# Side-chain changes in a minibinder against a *Tropheryma whipplei* methyltransferase

## The starting interface

The starting design was a 64-residue helical minibinder that sat with helices 1 and 4 against a putative methyltransferase from *Tropheryma whipplei*. Every structure and binding outcome described here was computed rather than measured.

Target sequence: MRIIAGFAKSIKLEAPTRGIRPTTERVRESLMSSLQARMLLEDAVVIDCFAGTGALGLEAVSRGARVLHLIDKSAKAFKACKKNADRVKAFCEHAQIHVHKANVTTFLKSSLQHTTRASLVFLDPPYDYPPHKLEEVFIHLLHWINEDTVVILETDRANGTPPVGDALKVTEQKQYGHSVVWWMSQP

Starting design: LSYEALEKQYNLVEDPEAKAGVAELMEIFKRNGGVTLEDVEAAVQSNPALKPYMKGHRRHLKRQ

A model of the two together, with the target as the first chain:
């Protein structure tokens, strides 16, 4: 696994350590190309809520994002993510990269909600992540976003429409094989 | 903000209506030497397909 483009192009990232199906390089490139076309990467403030190795968030930094928060509760994911973040940071002096070993809901309730507004949010939860917990994540996410924020959720096609309720609205969706990428914003 | 940024965006946008909107902003840039927030908002009002592609520009223009 590697950074595809930008300041840290071709930097190798530590691969996933278990049977987690990572976002493919093709899906990551398609998503990043679409975000770039919308001018959403340059100077972005990014939260990557289920960071894993950090591949999505770190690609955004390589392509011009200014601030990145990488969140994962797994000790193994946090260690890989931190190592990958340090590798990318060496080529991305324009950016501040923060790696958090945390439960996503606990992080979203933290005092940072009072001083941080995201322009771009990634959510790539495990396929078995309970829908009621994901709904809770969306509720707490509202304190971090504004009318210009874009929220990107990746799910398995079989999961159906995201459990966003009244918190967010789906503005676009694209299917990539068995994955669906949902684009969302405030109503 | 720069003509180069608009040109890069033009080459990346695939939706024909949105692509035409970006081209219109490129012509405004050539004519006026720049694009203002008012130009972006007027373009989105007349061409709703452009709206998703202007969020980044709006944010950047507000920060100036």
């Amino acid at each position: 696994m590697r950074i595809i483009a930008g300041f840290a192009k071709s930097i190798k990232l530590e691969a996933p350590t278990r049977g987690i199906r990572p976002t493919t390089e093709r899906v990551r490139e398609s998503l990043m190309s679409s975000l770039q076309a919308r001018m959403l990467l340059e100077d972005a403030v990014v939260i990557d809520c289920f960071a894993g190795t950090g591949a999505l968030g770190l690609e955004a930094v390589s392509r011009g994002a200014r601030v990145l928060h990488l969140i994962d509760k797994s000790a193994k994911a946090f260690k890989a993510c931190k190592k990958n973040a340090d590798r990318v940071k060496a080529f991305c002096e324009h950016a501040q990269i923060h790696v958090h070993k945390a439960n996503v809901t606990t992080f979203l309730k933290s005092s940072l909600q009072h001083t941080t507004r995201a322009s771009l949010v990634f959510l790539d939860p495990p396929y078995d992540y309970p829908p009621h917990k994901l709904e809770e994540v969306f509720i707490h996410l509202l304190h971090w976003i504004n009318e210009d924020t874009v929220v990107i959720l990746e799910t398995d096609r079989a999961n159906g429409t995201p459990p966003v309720g009244d918190a967010l609205k789906v503005t676009e969706q694209k299917q990539y094989g068995h994955s669906v990428v949902w684009w969302m914003s405030q109503p | 903000l720069s003509y180069e940024a608009l040109e890069k965006q033009y080459n990346l946008v695939e939706d024909p209506e949105a692509k035409a909107g970006v081209a219109e902003l490129m012509e405004i840039f050539k004519r006026n030497g720049g694009v203002t927030l008012e130009d972006v908002e007027a373009a989105v009002q007349s061409n709703p397909a452009l709206k998703p592609y202007m969020k980044g520009h709006r944010r950047h223009l507000k920060r100036q």

Binder residues Gln9 and Leu12 in helix 1, with Tyr53 and His57 in helix 4, covered the target's Gln36 to Met39, where a helix runs into a loop. Helix 4 also presented Lys55, Arg58, Arg59, His60, Lys62 and Arg63 to acidic target loops bearing Glu42, Asp43, Glu147 and Asp148. Each candidate was made from, and compared with, the best design so far, called the baseline.

## Helix 4 and the acidic loops

With phenylalanine in place of Tyr53 and tryptophan in place of Arg59, computed binding went down sharply. Tyr53 had rested against target Ala37 and Arg38, while Arg59 had hydrogen-bonded to the backbone of target Asp43. A rigid indole may be a poor substitute for arginine's flexible donor group, but the candidate could not be placed reliably and neither change was isolated.

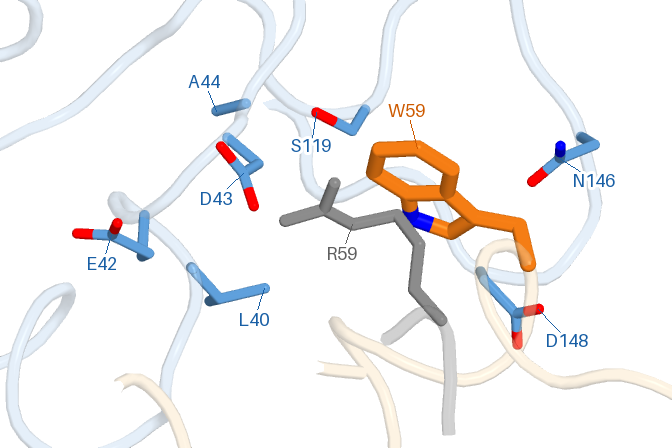
Tryptophan (orange) in place of binder Arg59 (gray), with target residues including Asp43 and Ser119 in blue. Only one of the repeated predictions is pictured each time, with dashes for its possible hydrogen bonds; some don't hold up in repeat predictions, and the text doesn't count them.

Valine in place of Leu12, tryptophan in place of Tyr53 and threonine in place of Arg59 were together predicted to impair binding. Leu12 had lain against target Gln36 and Ala37, so this candidate resized two packing residues and shortened a hydrogen-bond donor. No dependable binding geometry emerged to show which mattered.

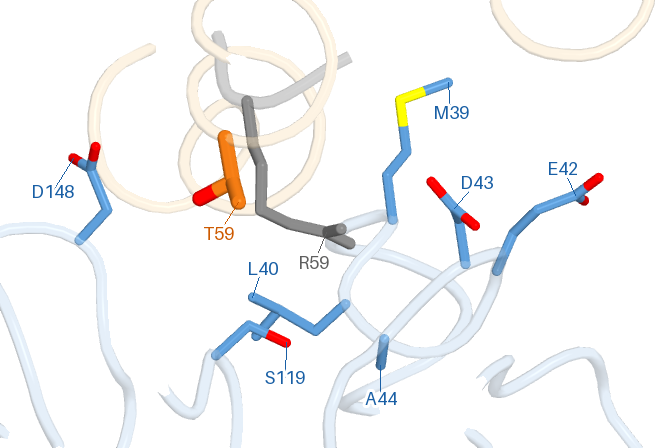
Threonine in place of binder Arg59, near target Glu42, Asp43 and Ser119.

Lysine in place of His60 left computed binding about the same. A hydrogen bond to the backbone of target Glu42 gave way to a salt bridge with its side chain, apparently an even trade. Histidine was retained.

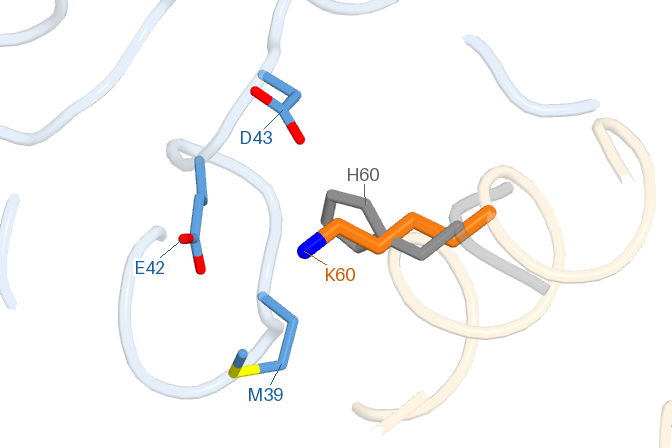
Lysine in place of binder His60, beside target Met39, Glu42 and Asp43.

Asparagine in place of Arg58 made little difference to predicted binding. The shorter, neutral side chain gave up the salt bridge to target Asp148, while binder Gly56 gained a backbone-to-backbone hydrogen bond with target Arg38, which may have compensated. The change was not kept.

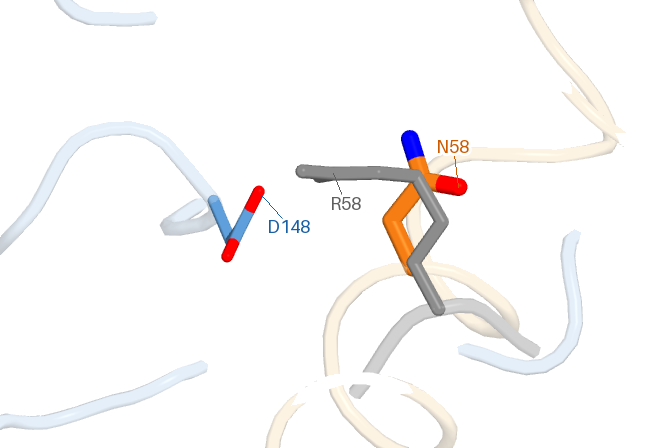
Asparagine in place of binder Arg58, opposite target Asp148.

The next candidate carried phenylalanine in place of Pro52 and histidine in place of Arg58, and its computed binding went down. Pro52 had only grazed target Arg38 and Glu172, and the new contacts were too uncertain to read. Since losing the Arg58 salt bridge had been tolerated before, one or both new rings may have fitted poorly.

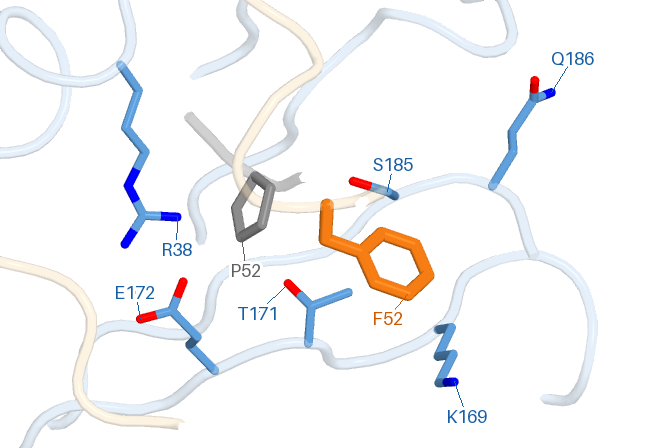
Phenylalanine in place of binder Pro52, with target residues including Arg38 and Glu172.

Histidine in place of Phe29, combined with alanine in place of Lys55, was predicted to improve binding, and this candidate became the baseline. Position 29, in helix 2, had no consistent target contact in either form. Lys55 had hydrogen-bonded to the backbone of target Glu147, whereas alanine merely brushed target Leu40 and Asp148. Binder Arg58 now gained a salt bridge to Glu147. Removing the lysine may have freed that site, although a contribution from His29 could not be excluded.

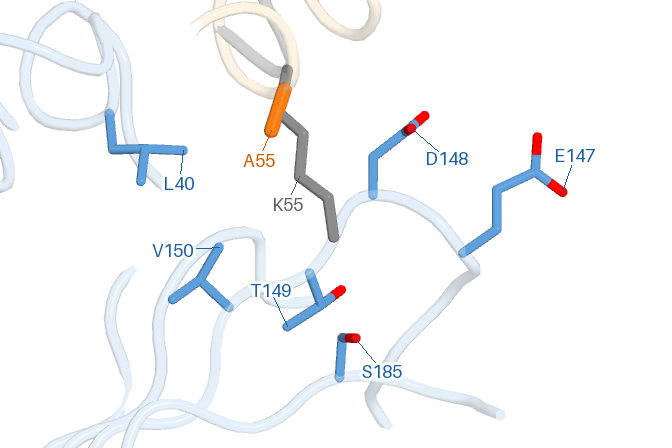
Alanine in place of binder Lys55, near target Leu40, Glu147 and Asp148.

Computed binding went down with histidine in place of Lys62. In the baseline, this lysine formed salt bridges with both Glu147 and Asp148 of the target; without it, the binder's placement became uncertain. Histidine is shorter and mostly uncharged at neutral pH, so it probably could not serve the two carboxylates.

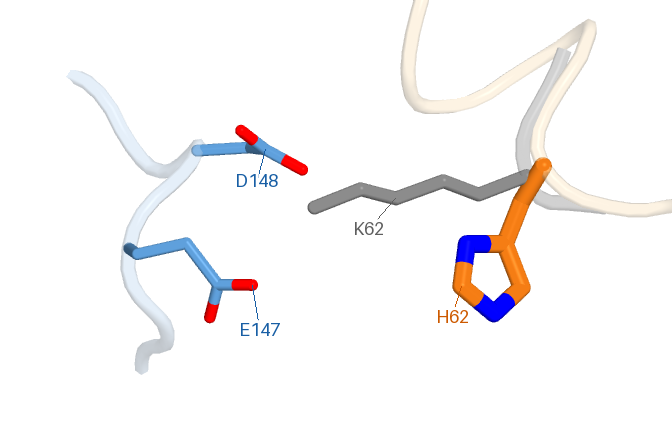
Histidine in place of binder Lys62, facing target Glu147 and Asp148.

A candidate with isoleucine in place of Val13, glutamate in place of Gly56 and arginine in place of Lys62 also lowered computed binding. Position 13 stayed at the fringe of target Ala37, Glu56 settled against target Met39, and Arg62 kept neither of the lysine's salt bridges. The binder shifted: its Arg58 lost both salt bridges, and its Arg59 left the backbone of target Asp43 to pair with target Asp148. The new contacts apparently did not repay the disruption.

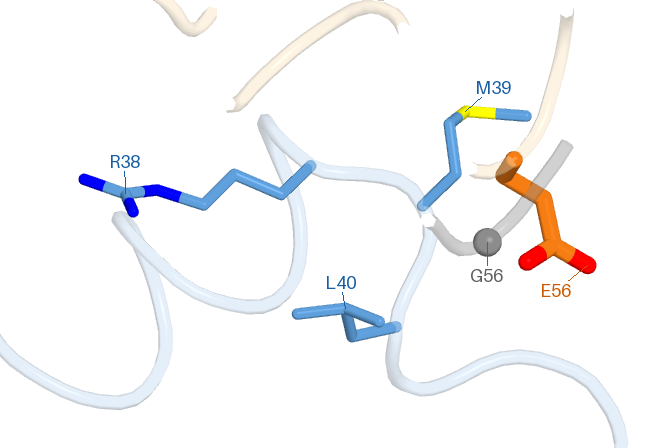
Glutamate in place of binder Gly56, beside target Arg38, Met39 and Leu40.

Tyrosine in place of Arg58 and serine in place of Arg59 were predicted to impair binding. Tyrosine still leaned on target Asp148 but could form no salt bridges, and serine lost the hydrogen bonds to the backbone of target Glu42 and Asp43. Removing two positive charges from this acidic region probably outweighed gains elsewhere, including a backbone hydrogen bond between binder Gly56 and target Arg38.

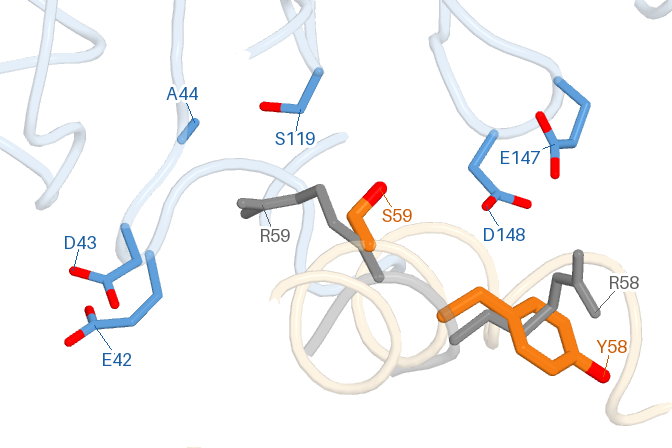
Tyrosine and serine in place of binder Arg58 and Arg59, respectively, near target Asp43, Ser119, Glu147 and Asp148.

## Around target Ala37 and the neighboring loops

With leucine in place of Ala5 and phenylalanine in place of Leu12, both in helix 1, computed binding went down. Leu5 reached target Met39, and binder Arg63 gained a salt bridge to target Asp43. Phe12, however, kept the contact with target Ala37 but not Gln36, suggesting that a flat ring fitted this helical surface less well than leucine.

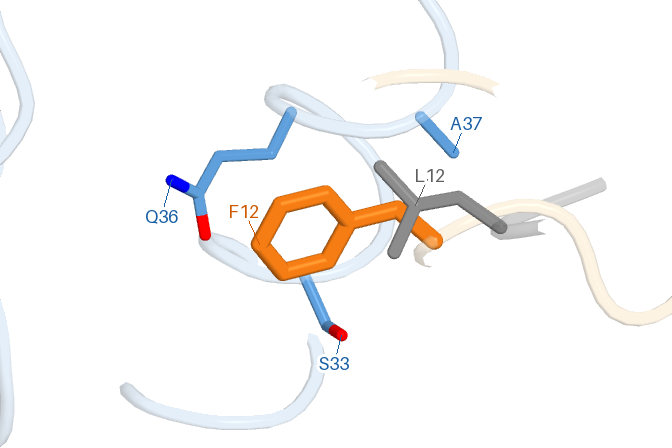
Phenylalanine in place of binder Leu12, against target Ser33, Gln36 and Ala37.

Leucine in place of Gln9, asparagine in place of Leu12 and glycine in place of Arg58 were predicted to impair binding severely. No reliable complex was obtained. The changes removed Gln9's hydrogen bond to the backbone of target Ala37, made a packing residue polar and put flexible glycine into helix 4. Any of these could have contributed.

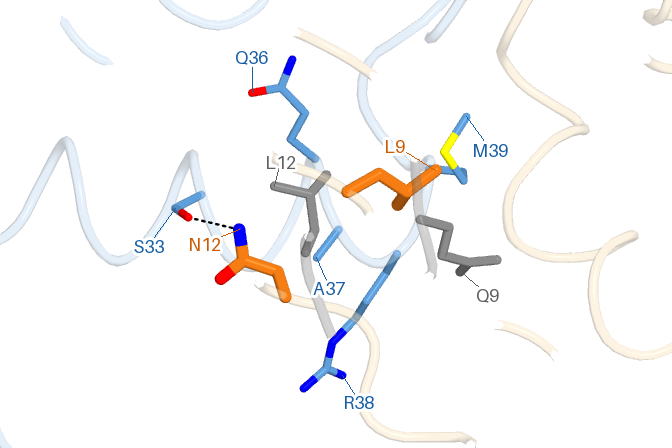
Leucine and asparagine in place of binder Gln9 and Leu12, respectively, near target Gln36, Ala37 and Met39.

Leucine in place of Val13, in the loop after helix 1, sent computed binding down. Valine had only skimmed target Ala37, and the candidate had no well-defined position on the target. The contacts did not explain the loss.

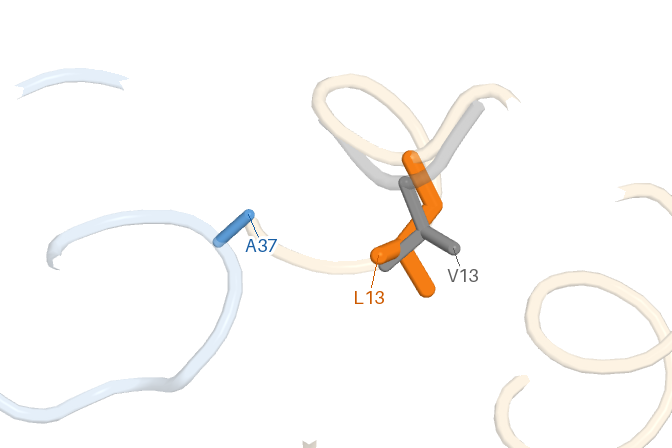
Leucine in place of binder Val13, next to target Ala37.

Computed binding fell steeply with glycine in place of Arg58 and histidine in place of Arg59. Between them, the arginines had held target Glu147 and Asp148 and the backbone of target Glu42 and Asp43. The new arrangement was unresolved, but lost charge and a less stable helix were plausible causes.

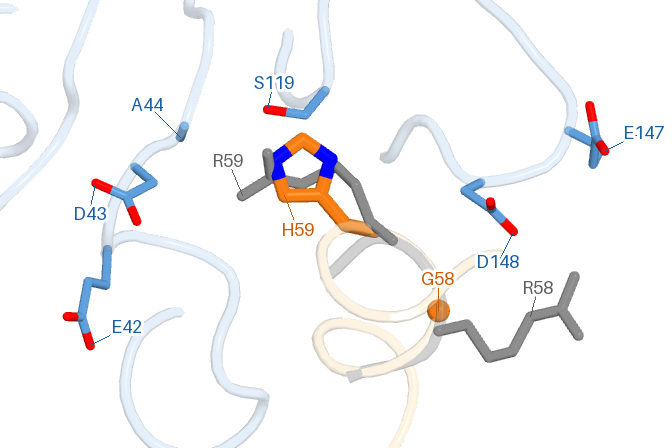
Glycine and histidine in place of binder Arg58 and Arg59, respectively, near target Glu42, Asp43, Glu147 and Asp148.

## Around target Met39 and Glu42

Valine in place of His57, in helix 4, was predicted to improve binding greatly and was carried into the baseline. Both side chains lay against target Met39, but with valine present, binder Leu1 and His60 also closed around it. Binder Arg63 gained a salt bridge to target Asp43, while Arg58 lost its bridge to target Glu147. The compact, nonpolar valine probably suited the methionine and let neighboring residues approach.

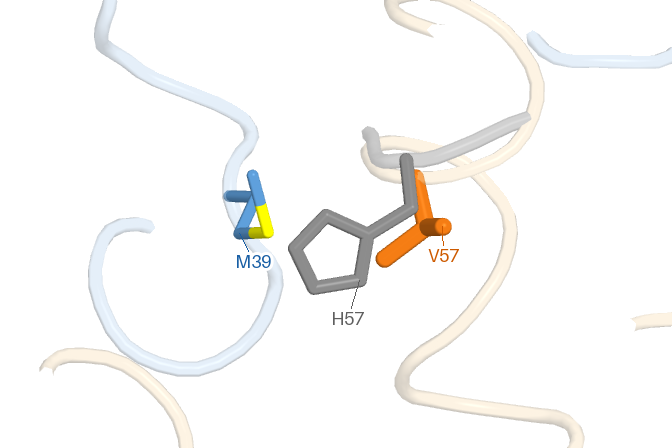
Valine in place of binder His57, against target Met39.

Arginine in place of Ala5, alanine in place of Pro52 and glutamate in place of Arg63 left computed binding essentially unchanged. Arg5 lay along target Met39 and paired with target Glu42 and Asp43, while Ala52 remained peripheral. Glu63 lost the bridge to Asp43 but also removed a positive charge near target Arg66. Gains and losses may have cancelled, and the baseline stood.

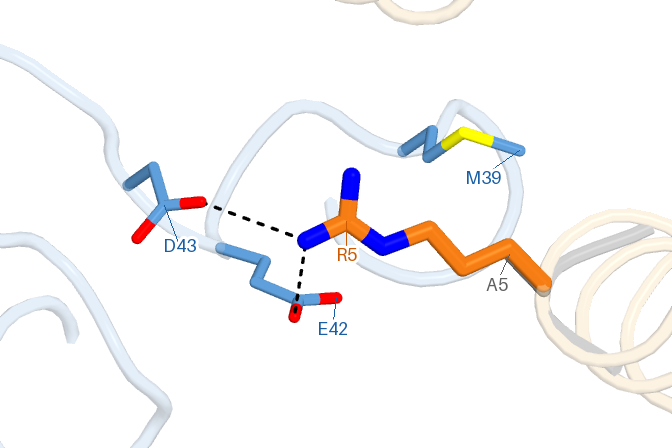
Arginine in place of binder Ala5, near target Met39, Glu42 and Asp43.

With glutamate in place of Met54, lysine in place of His60 and isoleucine in place of Leu61, computed binding went up, and all three changes were kept. Lys60 maintained contact with target Met39 and formed a salt bridge with target Glu42. Binder Arg58 regained target Glu147, although Val57 lost its packing against Met39. Positions 54 and 61 made no lasting target contact before or after. Because Lys60 alone had been neutral earlier, the gain may have depended on the altered baseline or on indirect effects of the other two changes.

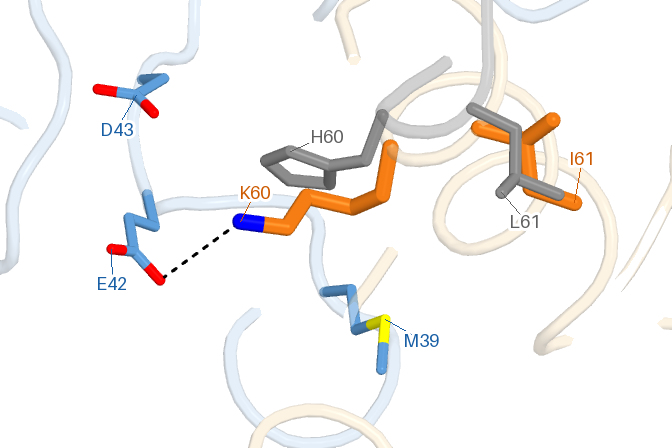
Lysine and isoleucine in place of binder His60 and Leu61, respectively, with target Met39, Glu42 and Asp43.

## The interface as a whole

That last candidate was the best overall, with computed binding far above that of the starting design and a confidently predicted interface. It carried His29, Glu54, Ala55, Val57, Lys60 and Ile61.

Final design: LSYEALEKQYNLVEDPEAKAGVAELMEIHKRNGGVTLEDVEAAVQSNPALKPYEAGVRRKIKRQ

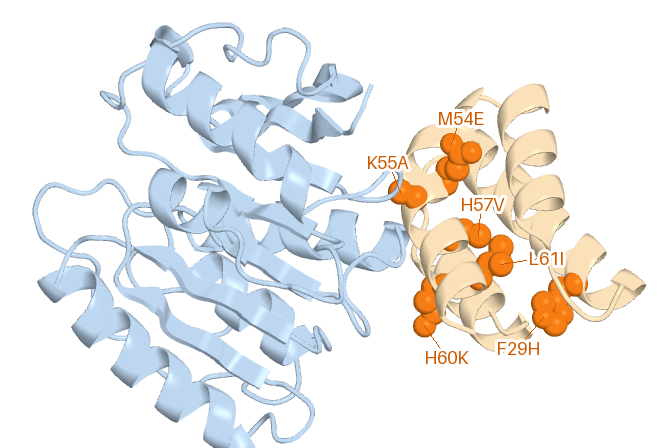
The final complex, with the target in pale blue, the binder in pale orange and side chains that differ from the start as orange spheres.

The predictions favored long, positively charged binder side chains facing the target's acidic loops: Lys62 at Glu147 and Asp148, Arg59 at the Asp43 backbone and, in the final context, Lys60 at Glu42. Binder Arg58 joined this network, although asparagine was tolerated there in the starting design. Charge was not needed throughout, since alanine served at position 55.

Against target Gln36 to Met39, the favored binder kept a hydrogen-bonding Gln9, an aliphatic Leu12 and an aromatic Tyr53, and a small nonpolar valine at position 57 gave the clearest single gain. The predictions argued against histidine at binder position 62 and leucine at 13. They also disfavored every candidate that replaced Gln9, Leu12, Tyr53 or Arg59, or put glycine at 58, although those changes were only tested in combination.